Designing a minibinder against a RimJ/RimL family N-acetyltransferase

A proline lying within a strand, offering a nonpolar ring and no backbone NH, is the most distinctive residue at this site on a RimJ/RimL family protein N-acetyltransferase from Amorphus. The structures and binding outcomes described here all come from computer prediction, and none has been measured.

The target sequence, possibly one domain of the protein: MEPCVDAWCEPLPLLTSRLSLMAVSRSDAAVLAALGNDFEIAKYTARLPYPLTEQAVANWLGSHGPTKTALKICRRSDGGILGVVGISQIAEGRGELGYWVGRQHWGQGIATEAAQAILDFGFEHRGFEWVEAACRVTNPASRRVIEKCGFQPCGNGLMHSVAVGGTVPIERYGLDRKTWGSLKRWARA

The starting minibinder, 64 residues long: MKLKVKKVNRSKNVTKLILEDGTKIYYDIKGRPVFVYDKDANELDYTEEELKEIAKEVEEYLSQ

The predicted pose of the binder on its target:
């Protein structure tokens, strides 16, 4: 249903130097399934199943409500889909950041660039005062992304991973609006 | 095994122990399961019985 998507699409696409973050459509399901059908990606997430089928992506798209923003990460030069980044409201004024990037695109700063753009969106357009992020303790690449975005550690936790079929330990992080604002001012200098 | 604990970080549902050799132990507050990683965050391949012994030692340490 397009009206719910229109409520948050006015600032889209979110543009960075290399990326265009765009709403996911049903026509993207096959490409996203092929891109994310990788246990090395899925095992680091709570919700991504393995194998990742086109139907699973379609079900995920159908589960979106007004509190969830999930965007495809597209390369501006050729429109190629590189992954997904999202920010979801988990309580009044509180968001949760999530992302995954296709394995062939790792190590190029794509997740960090996409995460920074969606954080700007979350603080500026969704009115968040606080955003959370987490990563498995075994995922140093995601930890670096989270740290580069200015998040601070908030302790440890546990996550149920659909792909792993069980509970795994995670490191939890937070970023408040004031810190985000300070980091954004320095980045412009 | 004898735990040489360097640091303890307590959270709502999990307690993290950092050993002097850099080993990290995540203890589910319910006492099960225990997750053990080396200093570089590589998963260590312990048997179920070994994990039970580690959990018991963690519980003894934490009860002091």
């Amino acid at each position: 249903m397009e009206p719910c998507v229109d409520a948050w699409c006015e600032p889209l696409p979110l543009l960075t130097s290399r990326l265009s973050l765009m709403a996911v459509s049903r026509s993207d399901a096959a490409v996203l399934a092929a891109l994310g059908n990788d246990f090395e990606i899925a095992k680091y997430t709570a919700r991504l199943p393995y194998p990742l089928t086109e139907q699973a992506v379609a079900n995920w798209l159908g589960s979106h409500g007004p509190t969830k923003t999930a965007l495809k990460i597209c390369r501006r030069s050729d429109g190629g889909i590189l992954g997904v980044v999202g920010i979801s409201q988990i309580a009044e004024g509180r968001g949760e950041l999530g992302y995954w990037v296709g394995r062939q695109h790792w190590g190029q700063g794509i997740a960090t660039e996409a995460a920074q753009a969606i954080l700007d969106f979350g603080f500026e357009h969704r009115g968040f005062e606080w955003v959370e992020a987490a990563c498995r303790v075994t995922n140093p690449a995601s930890r670096r992304v989270i740290e580069k975005c200015g998040f601070q550690p908030c302790g440890n936790g546990l996550m149920h991973s659909v792909a792993v079929g069980g509970t795994v330990p995670i490191e939890r992080y937070g970023l408040d609006r004031k810190t985000w604002g300070s980091l954004k001012r320095w980045a412009r200098a | 095994m004898k735990l040489k604990v360097k640091k303890v970080n307590r959270s709502k549902n999990v307690t993290k122990l950092i050993l002097e050799d850099g080993t990290k132990i995540y203890y589910d507050i319910k006492g099960r399961p225990v997750f053990v990683y080396d200093k570089d965050a590589n998963e260590l391949d312990y048997t179920e019985e070994e994990l039970k012994e580690i959990a018991k030692e963690v519980e003894e340490y934490l009860s002091q």

That proline is the target's Pro169. Its neighbors at the site include Asn156, Gly157, Leu158, Thr167, Val168 and Arg172 in strands, and Val137 and Thr138 in a loop. All mutations are in the binder, and each mutant is built on and compared with the template, meaning the best design so far.

1. What does F35Y do in the binder's fourth strand, where Phe35 rests against the target's Thr167 and Pro169? Predicted binding is essentially unchanged, and the template stays. Tyr35 keeps the same packing and adds a hydrogen bond to the backbone of Thr167. The ring appears to be what matters, with the new bond perhaps only repaying the cost of taking a hydroxyl out of water.

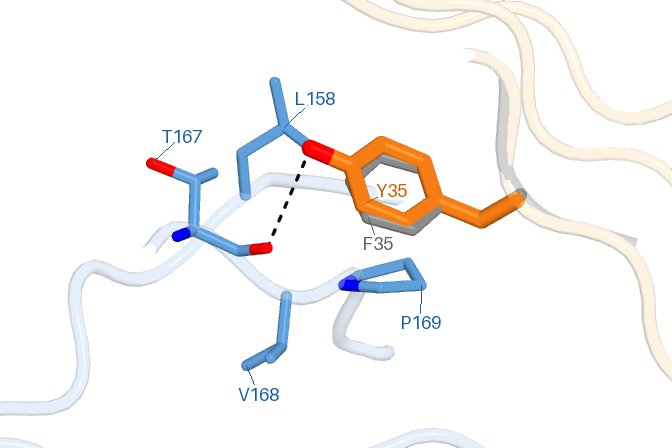
F35Y, with the old side chain in gray, the new one in orange, and the target's Leu158, Thr167, Val168 and Pro169 in blue. Throughout, dashed lines are the polar contacts of just the one model drawn; only those that persist from model to model count as bonds in the text.

2. Tyr26, in the binder's third strand, lies against the target's Val137, Asn156 and Pro169, so how does Y26M fare? The mutant underperforms in silico and is set aside. No reliable bound arrangement emerges. Aromatic rings stack well on proline, and flexible methionine probably cannot replace that flat surface.

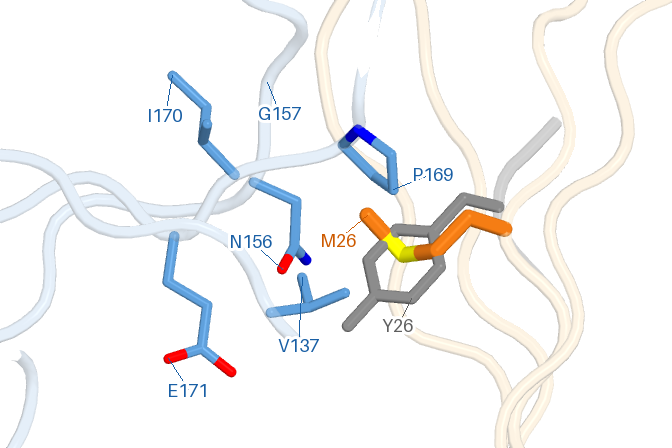
Y26M with nearby target residues, including Val137, Asn156 and Pro169.

3. What follows from S11N, given that the binder's loop residue Ser11 touches the target's Asn156 and hydrogen-bonds to its backbone? The mutation is predicted to weaken binding and is not kept. The binder's placement becomes uncertain, so new contacts cannot be read. A larger side chain may fit poorly this close to the target's main chain.

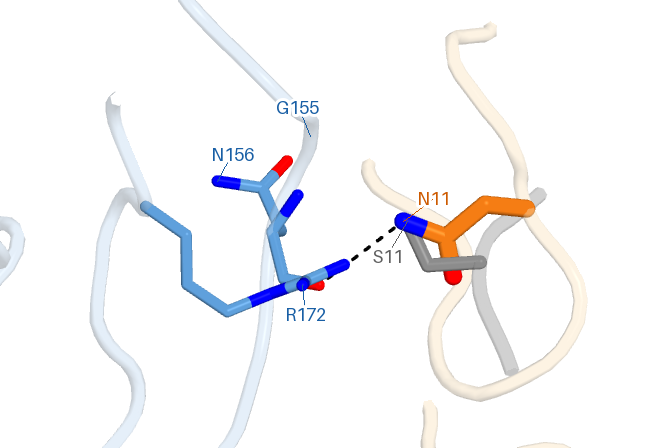
S11N beside the target's Gly155, Asn156 and Arg172.

4. How does Y37L affect the fourth strand, where the binder's Tyr37 covers the target's Val137, Thr138 and Pro169? The result is a predicted loss, and Tyr37 stays. The mutant has no dependable docking position. Leucine is hydrophobic but shorter and not flat, so it plausibly fails to span the gap between the target's loop and the proline.

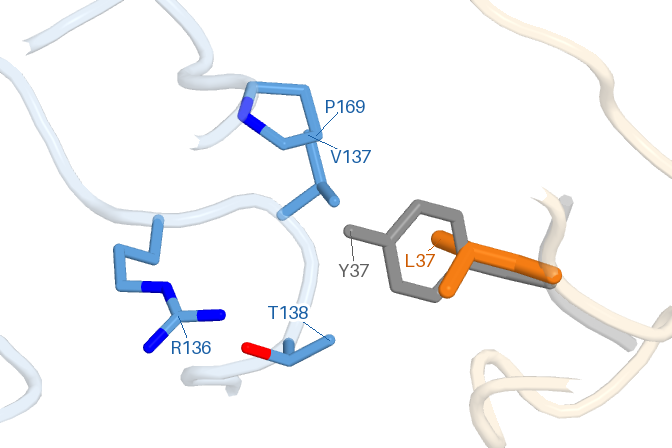
Y37L with the target's Arg136, Val137, Thr138 and Pro169.

5. Ala41, in a binder loop, only grazes the target's Val137 and Thr138, so what comes of A41T? This mutant outperforms in silico and becomes the template. Thr41 now sits firmly against both residues, while the binder's Lys16 loses its packing on Asn156. The branched side chain likely fills space that alanine leaves open, with a mix of methyl and hydroxyl suited to this partly polar patch.

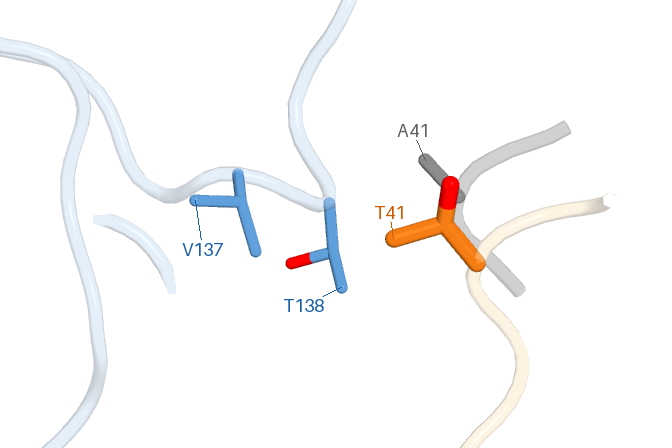
A41T next to the target's Val137 and Thr138.

6. What happens when Y26V and F35H come together? In this template the binder's Tyr26 meets the target's Val137, Asn156 and Pro169, and Phe35 meets Leu158, Thr167 and Pro169. The pair brings a large predicted loss and is dropped. No trustworthy complex is obtained. Shrinking one ring to valine and making the other more polar could leave Pro169 poorly covered, though the mutations' separate shares are unknown.

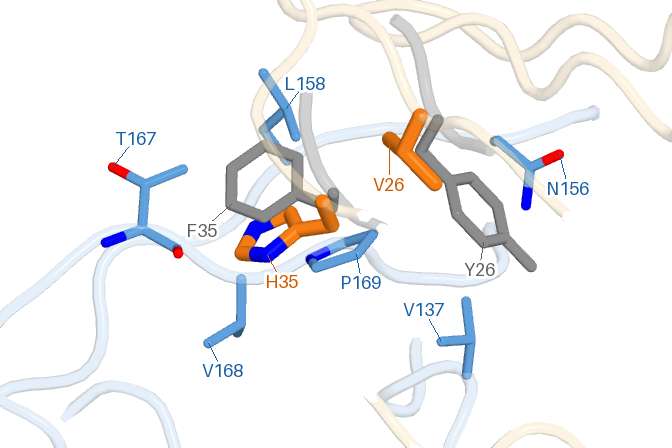
Y26V and F35H laid onto the earlier design's pose, with target residues including Val137, Leu158, Thr167 and Pro169.

7. Does T15I matter, when Thr15 in the binder's second strand has no lasting contact with the target? It is predicted to strengthen binding and is carried forward. Ile15 has no lasting contact either, so the interface does not explain the gain. Isoleucine suits strands and might steady the binder's own fold.

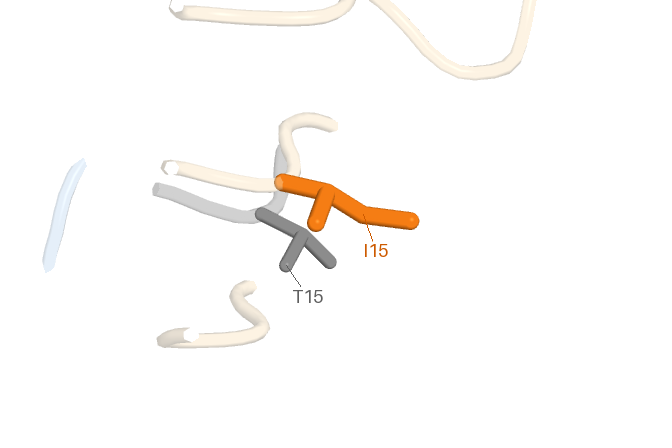
T15I, with no target residue close enough to be drawn.

8. What is the effect of S11G, which removes the binder side chain that touches the target's Asn156 and bonds to its backbone? A predicted gain follows, and the mutant takes over as template. Gly11 only brushes Asn156, but the binder's Lys12 now makes a backbone-to-backbone hydrogen bond with that residue and leans on the target's Arg172. Glycine's small size and flexibility probably let the loop settle where the main chains can pair.

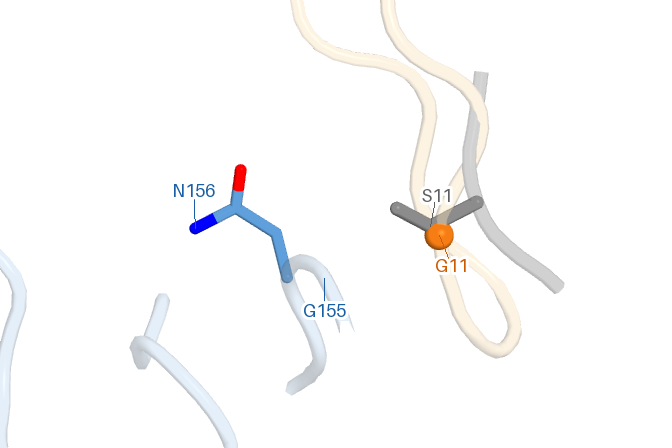
S11G beside the target's Gly155 and Asn156.

9. The binder's Lys16, in the second strand, now scarcely reaches the target's Asn156, so what does K16F bring? It is predicted to weaken binding sharply, and lysine stays. Phe16 makes equally little contact, which leaves the size of the loss unexplained. One possibility is that a bulky nonpolar ring is ill suited to this polar edge.

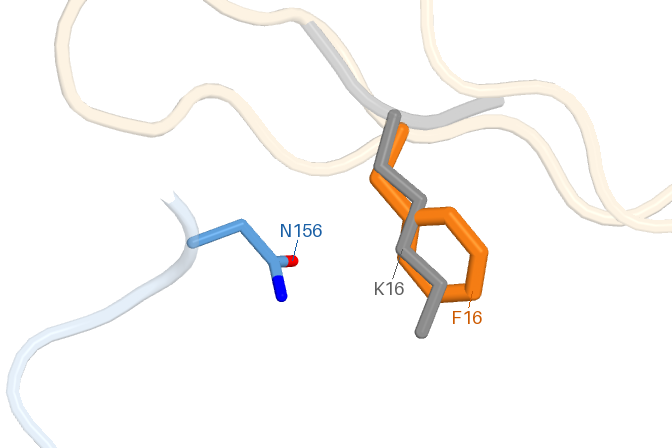
K16F near the target's Asn156.

10. How does V14I fare in the same strand, where the binder's Val14 nestles against the target's Asn156, Gly157 and Leu158? It underperforms by a wide margin in silico and is discarded. Ile14 keeps those contacts and reaches Pro169, and the binder's Tyr26 gains packing on Asn156. Added contact need not mean a better fit: the extra carbon may crowd a space that valine already fills.

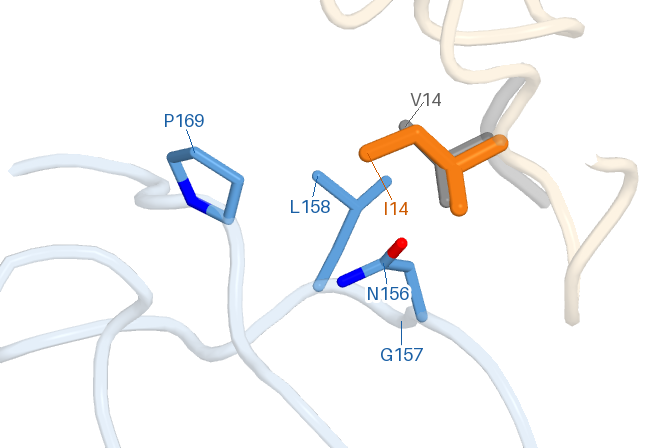
V14I against the target's Asn156, Gly157, Leu158 and Pro169.

11. What does F35V do to the binder position that rests on the target's Thr167 and Pro169? Predicted binding weakens, so the template is retained. Val35 has no persistent contact with the target. Although valine is nonpolar and favors strands, it seems too short to reach the surface that the ring covers.

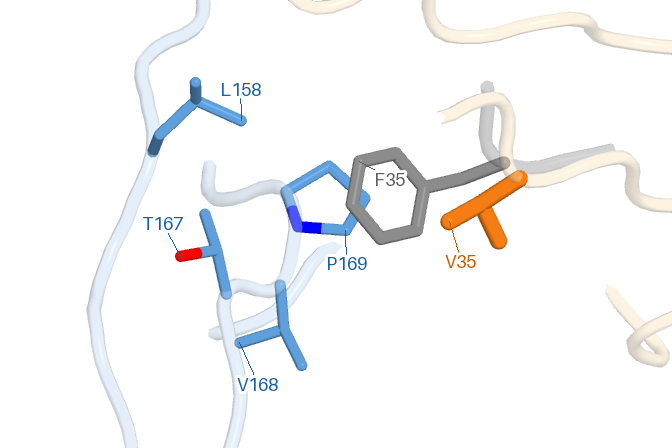
F35V facing the target's Leu158, Thr167, Val168 and Pro169.

12. What comes of combining N13G and P33K? The binder's loop residue Asn13 just skims the target's Leu158, and Pro33 in the fourth strand makes no regular contact. The mutant strongly outperforms in silico, and both mutations enter the template. Gly13 still only skims Leu158 and Lys33 makes no regular contact, so direct interactions do not account for the gain. Glycine may ease a turn, and replacing proline restores a backbone NH to the strand, but neither mutation can be credited alone.

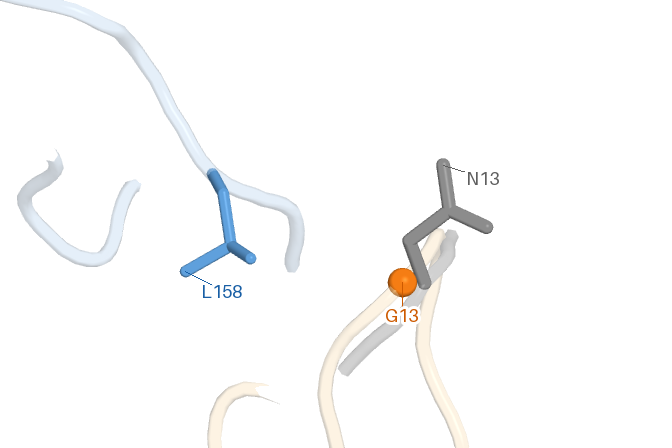
N13G near the target's Leu158.

13. The binder's Lys12 pairs its backbone with the target's Asn156 and lies against Arg172, so how does K12I compare? The two are about level in silico, and lysine is kept. Ile12 preserves both interactions. This fits a hydrogen bond made by the main chain, and suggests that a positive charge is not required here.

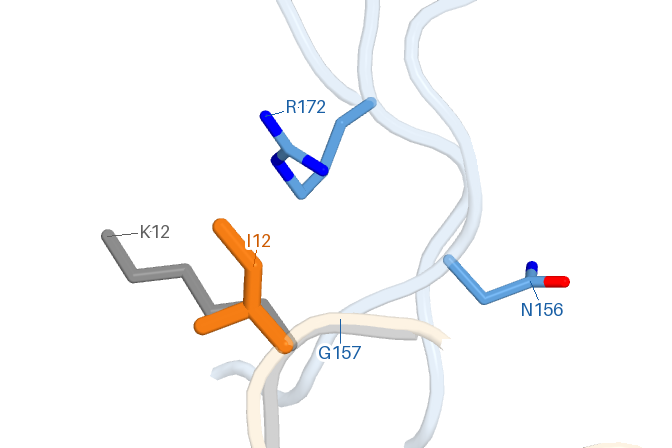
K12I with the target's Asn156, Gly157 and Arg172.

14. Does T23I make a difference in the binder's third strand, where Thr23 has no stable contact with the target? Predicted binding hardly moves, and the template stands. Ile23 also stays clear of the target. The same substitution gives a gain at position 15, so its value apparently depends on its surroundings within the binder.

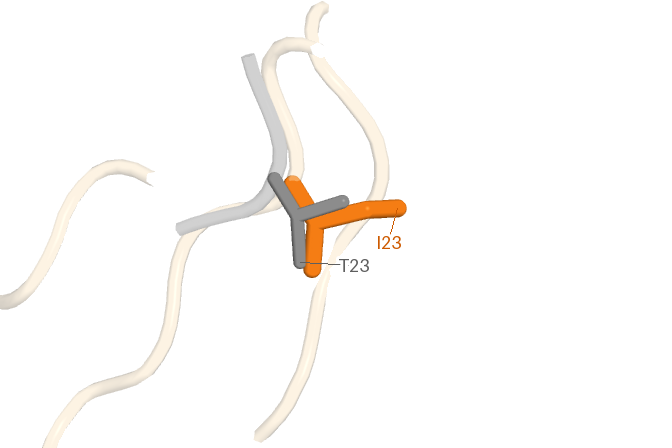
T23I, with no target residue near enough to appear.

15. What results from F35N, now that the binder's Phe35 lies across the target's Thr167, Val168 and Pro169? The mutant shows a predicted loss and is not adopted. Asn35 touches only Pro169. A small polar amide is probably a poor cover for this largely nonpolar stretch, where tyrosine serves as well as phenylalanine.

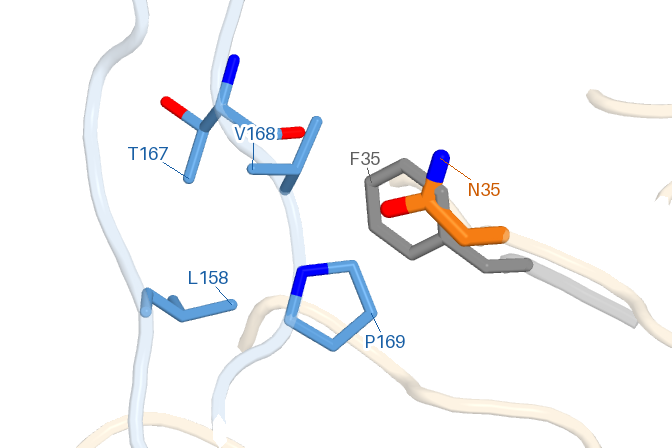
F35N opposite the target's Leu158, Thr167, Val168 and Pro169.

16. How does Y26E play out at the binder ring that contacts the target's Val137, Asn156 and Pro169? It is predicted to weaken binding greatly, and Tyr26 remains. The prediction settles on no convincing bound position. Like methionine, glutamate lacks the ring, and it would also place a charge against valine and proline, which may explain the steeper loss.

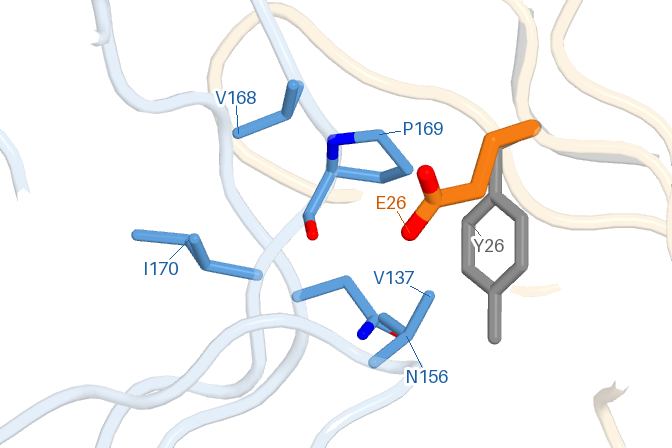
Y26E laid onto the earlier design's pose, with target residues including Val137, Asn156 and Pro169.

17. What do K12E and F35E do together? The binder's Lys12 engages the target's Asn156 backbone and Arg172, while Phe35 covers Thr167, Val168 and Pro169. The mutant underperforms heavily in silico, and neither mutation is kept. Glu12 retains the old contacts, but Glu35 touches only Pro169, and the binder's Tyr37 slips off that proline. Losing the ring is a plausible cause, given the other position 35 mutants, although a contribution from K12E cannot be excluded.

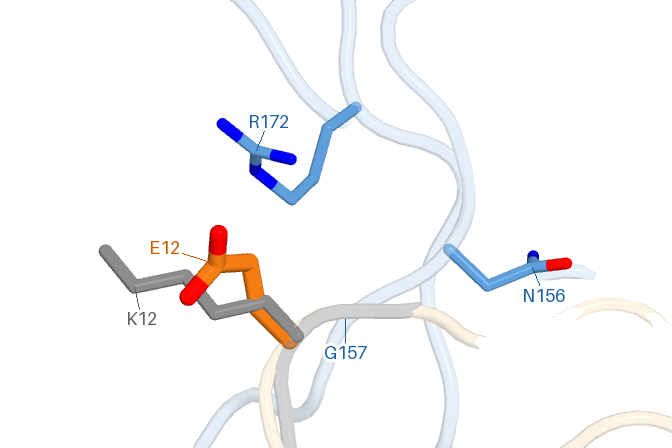
K12E beside the target's Asn156, Gly157 and Arg172.

18. The binder's Gly11 makes only glancing contact with the target's Asn156, so what does G11D change? The outcome is a large predicted loss, and glycine stays. Asp11 presses on the target's Gly155 and Asn156 and hydrogen-bonds to Asn156, including its backbone, while the binder's Lys16 regains contact there. However, Lys12 loses its backbone bond to Asn156 and its contact with Arg172. As the serine and asparagine versions also suggest, a side chain here seems to obstruct the loop's preferred approach.

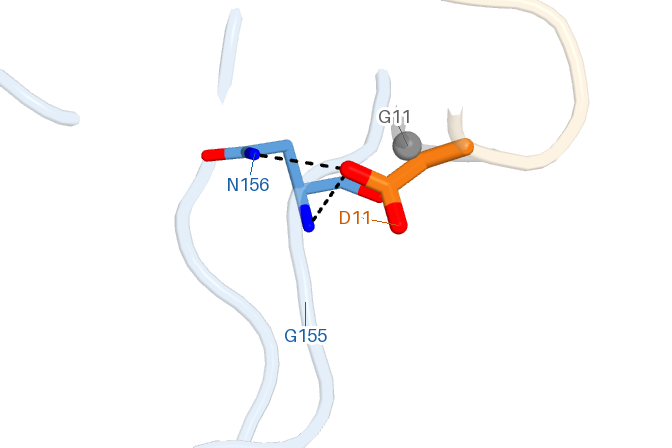
G11D against the target's Gly155 and Asn156.

The best design overall is mutant 12, which carries S11G, N13G, T15I, P33K and A41T. It far outperforms the starting design in silico, and its interface is predicted with confidence.

Its sequence: MKLKVKKVNRGKGVIKLILEDGTKIYYDIKGRKVFVYDKDTNELDYTEEELKEIAKEVEEYLSQ

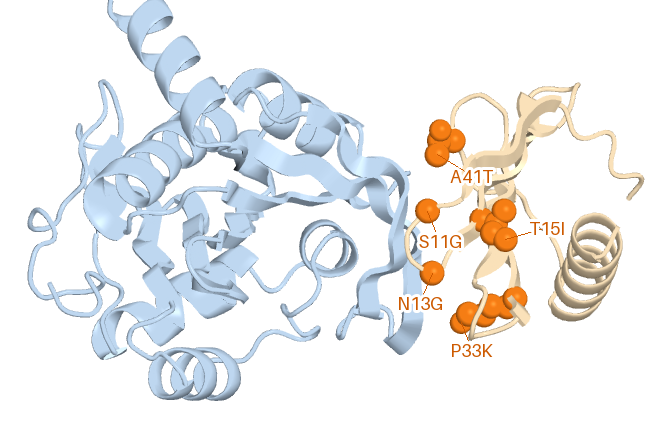
The final complex, with the target in pale blue, the binder in pale orange, and side chains that differ from the start as orange spheres.

For this target, the predictions favor aromatic rings gathered around Pro169. The binder's Tyr26 also reaches the target's Val137 and Asn156, Tyr37 reaches Val137 and Thr138, and phenylalanine or tyrosine at position 35 lies along Thr167. Beside them, threonine at position 41 fits against Val137 and Thr138, and valine at position 14 fits against Asn156, Gly157 and Leu158. The binder's Asp28 also touches Leu158, but is untested.

At the target's Asn156, the predictions favor backbone pairing through binder position 12, where lysine or isoleucine serves, with glycine at position 11 apparently making room. They also favor Ile15 and the combination of Gly13 and Lys33, which have little or no direct contact with the target. They disfavor nonaromatic replacements for the rings, isoleucine at position 14, phenylalanine at position 16, and asparagine or aspartate at position 11, even where such a mutation adds contacts or hydrogen bonds.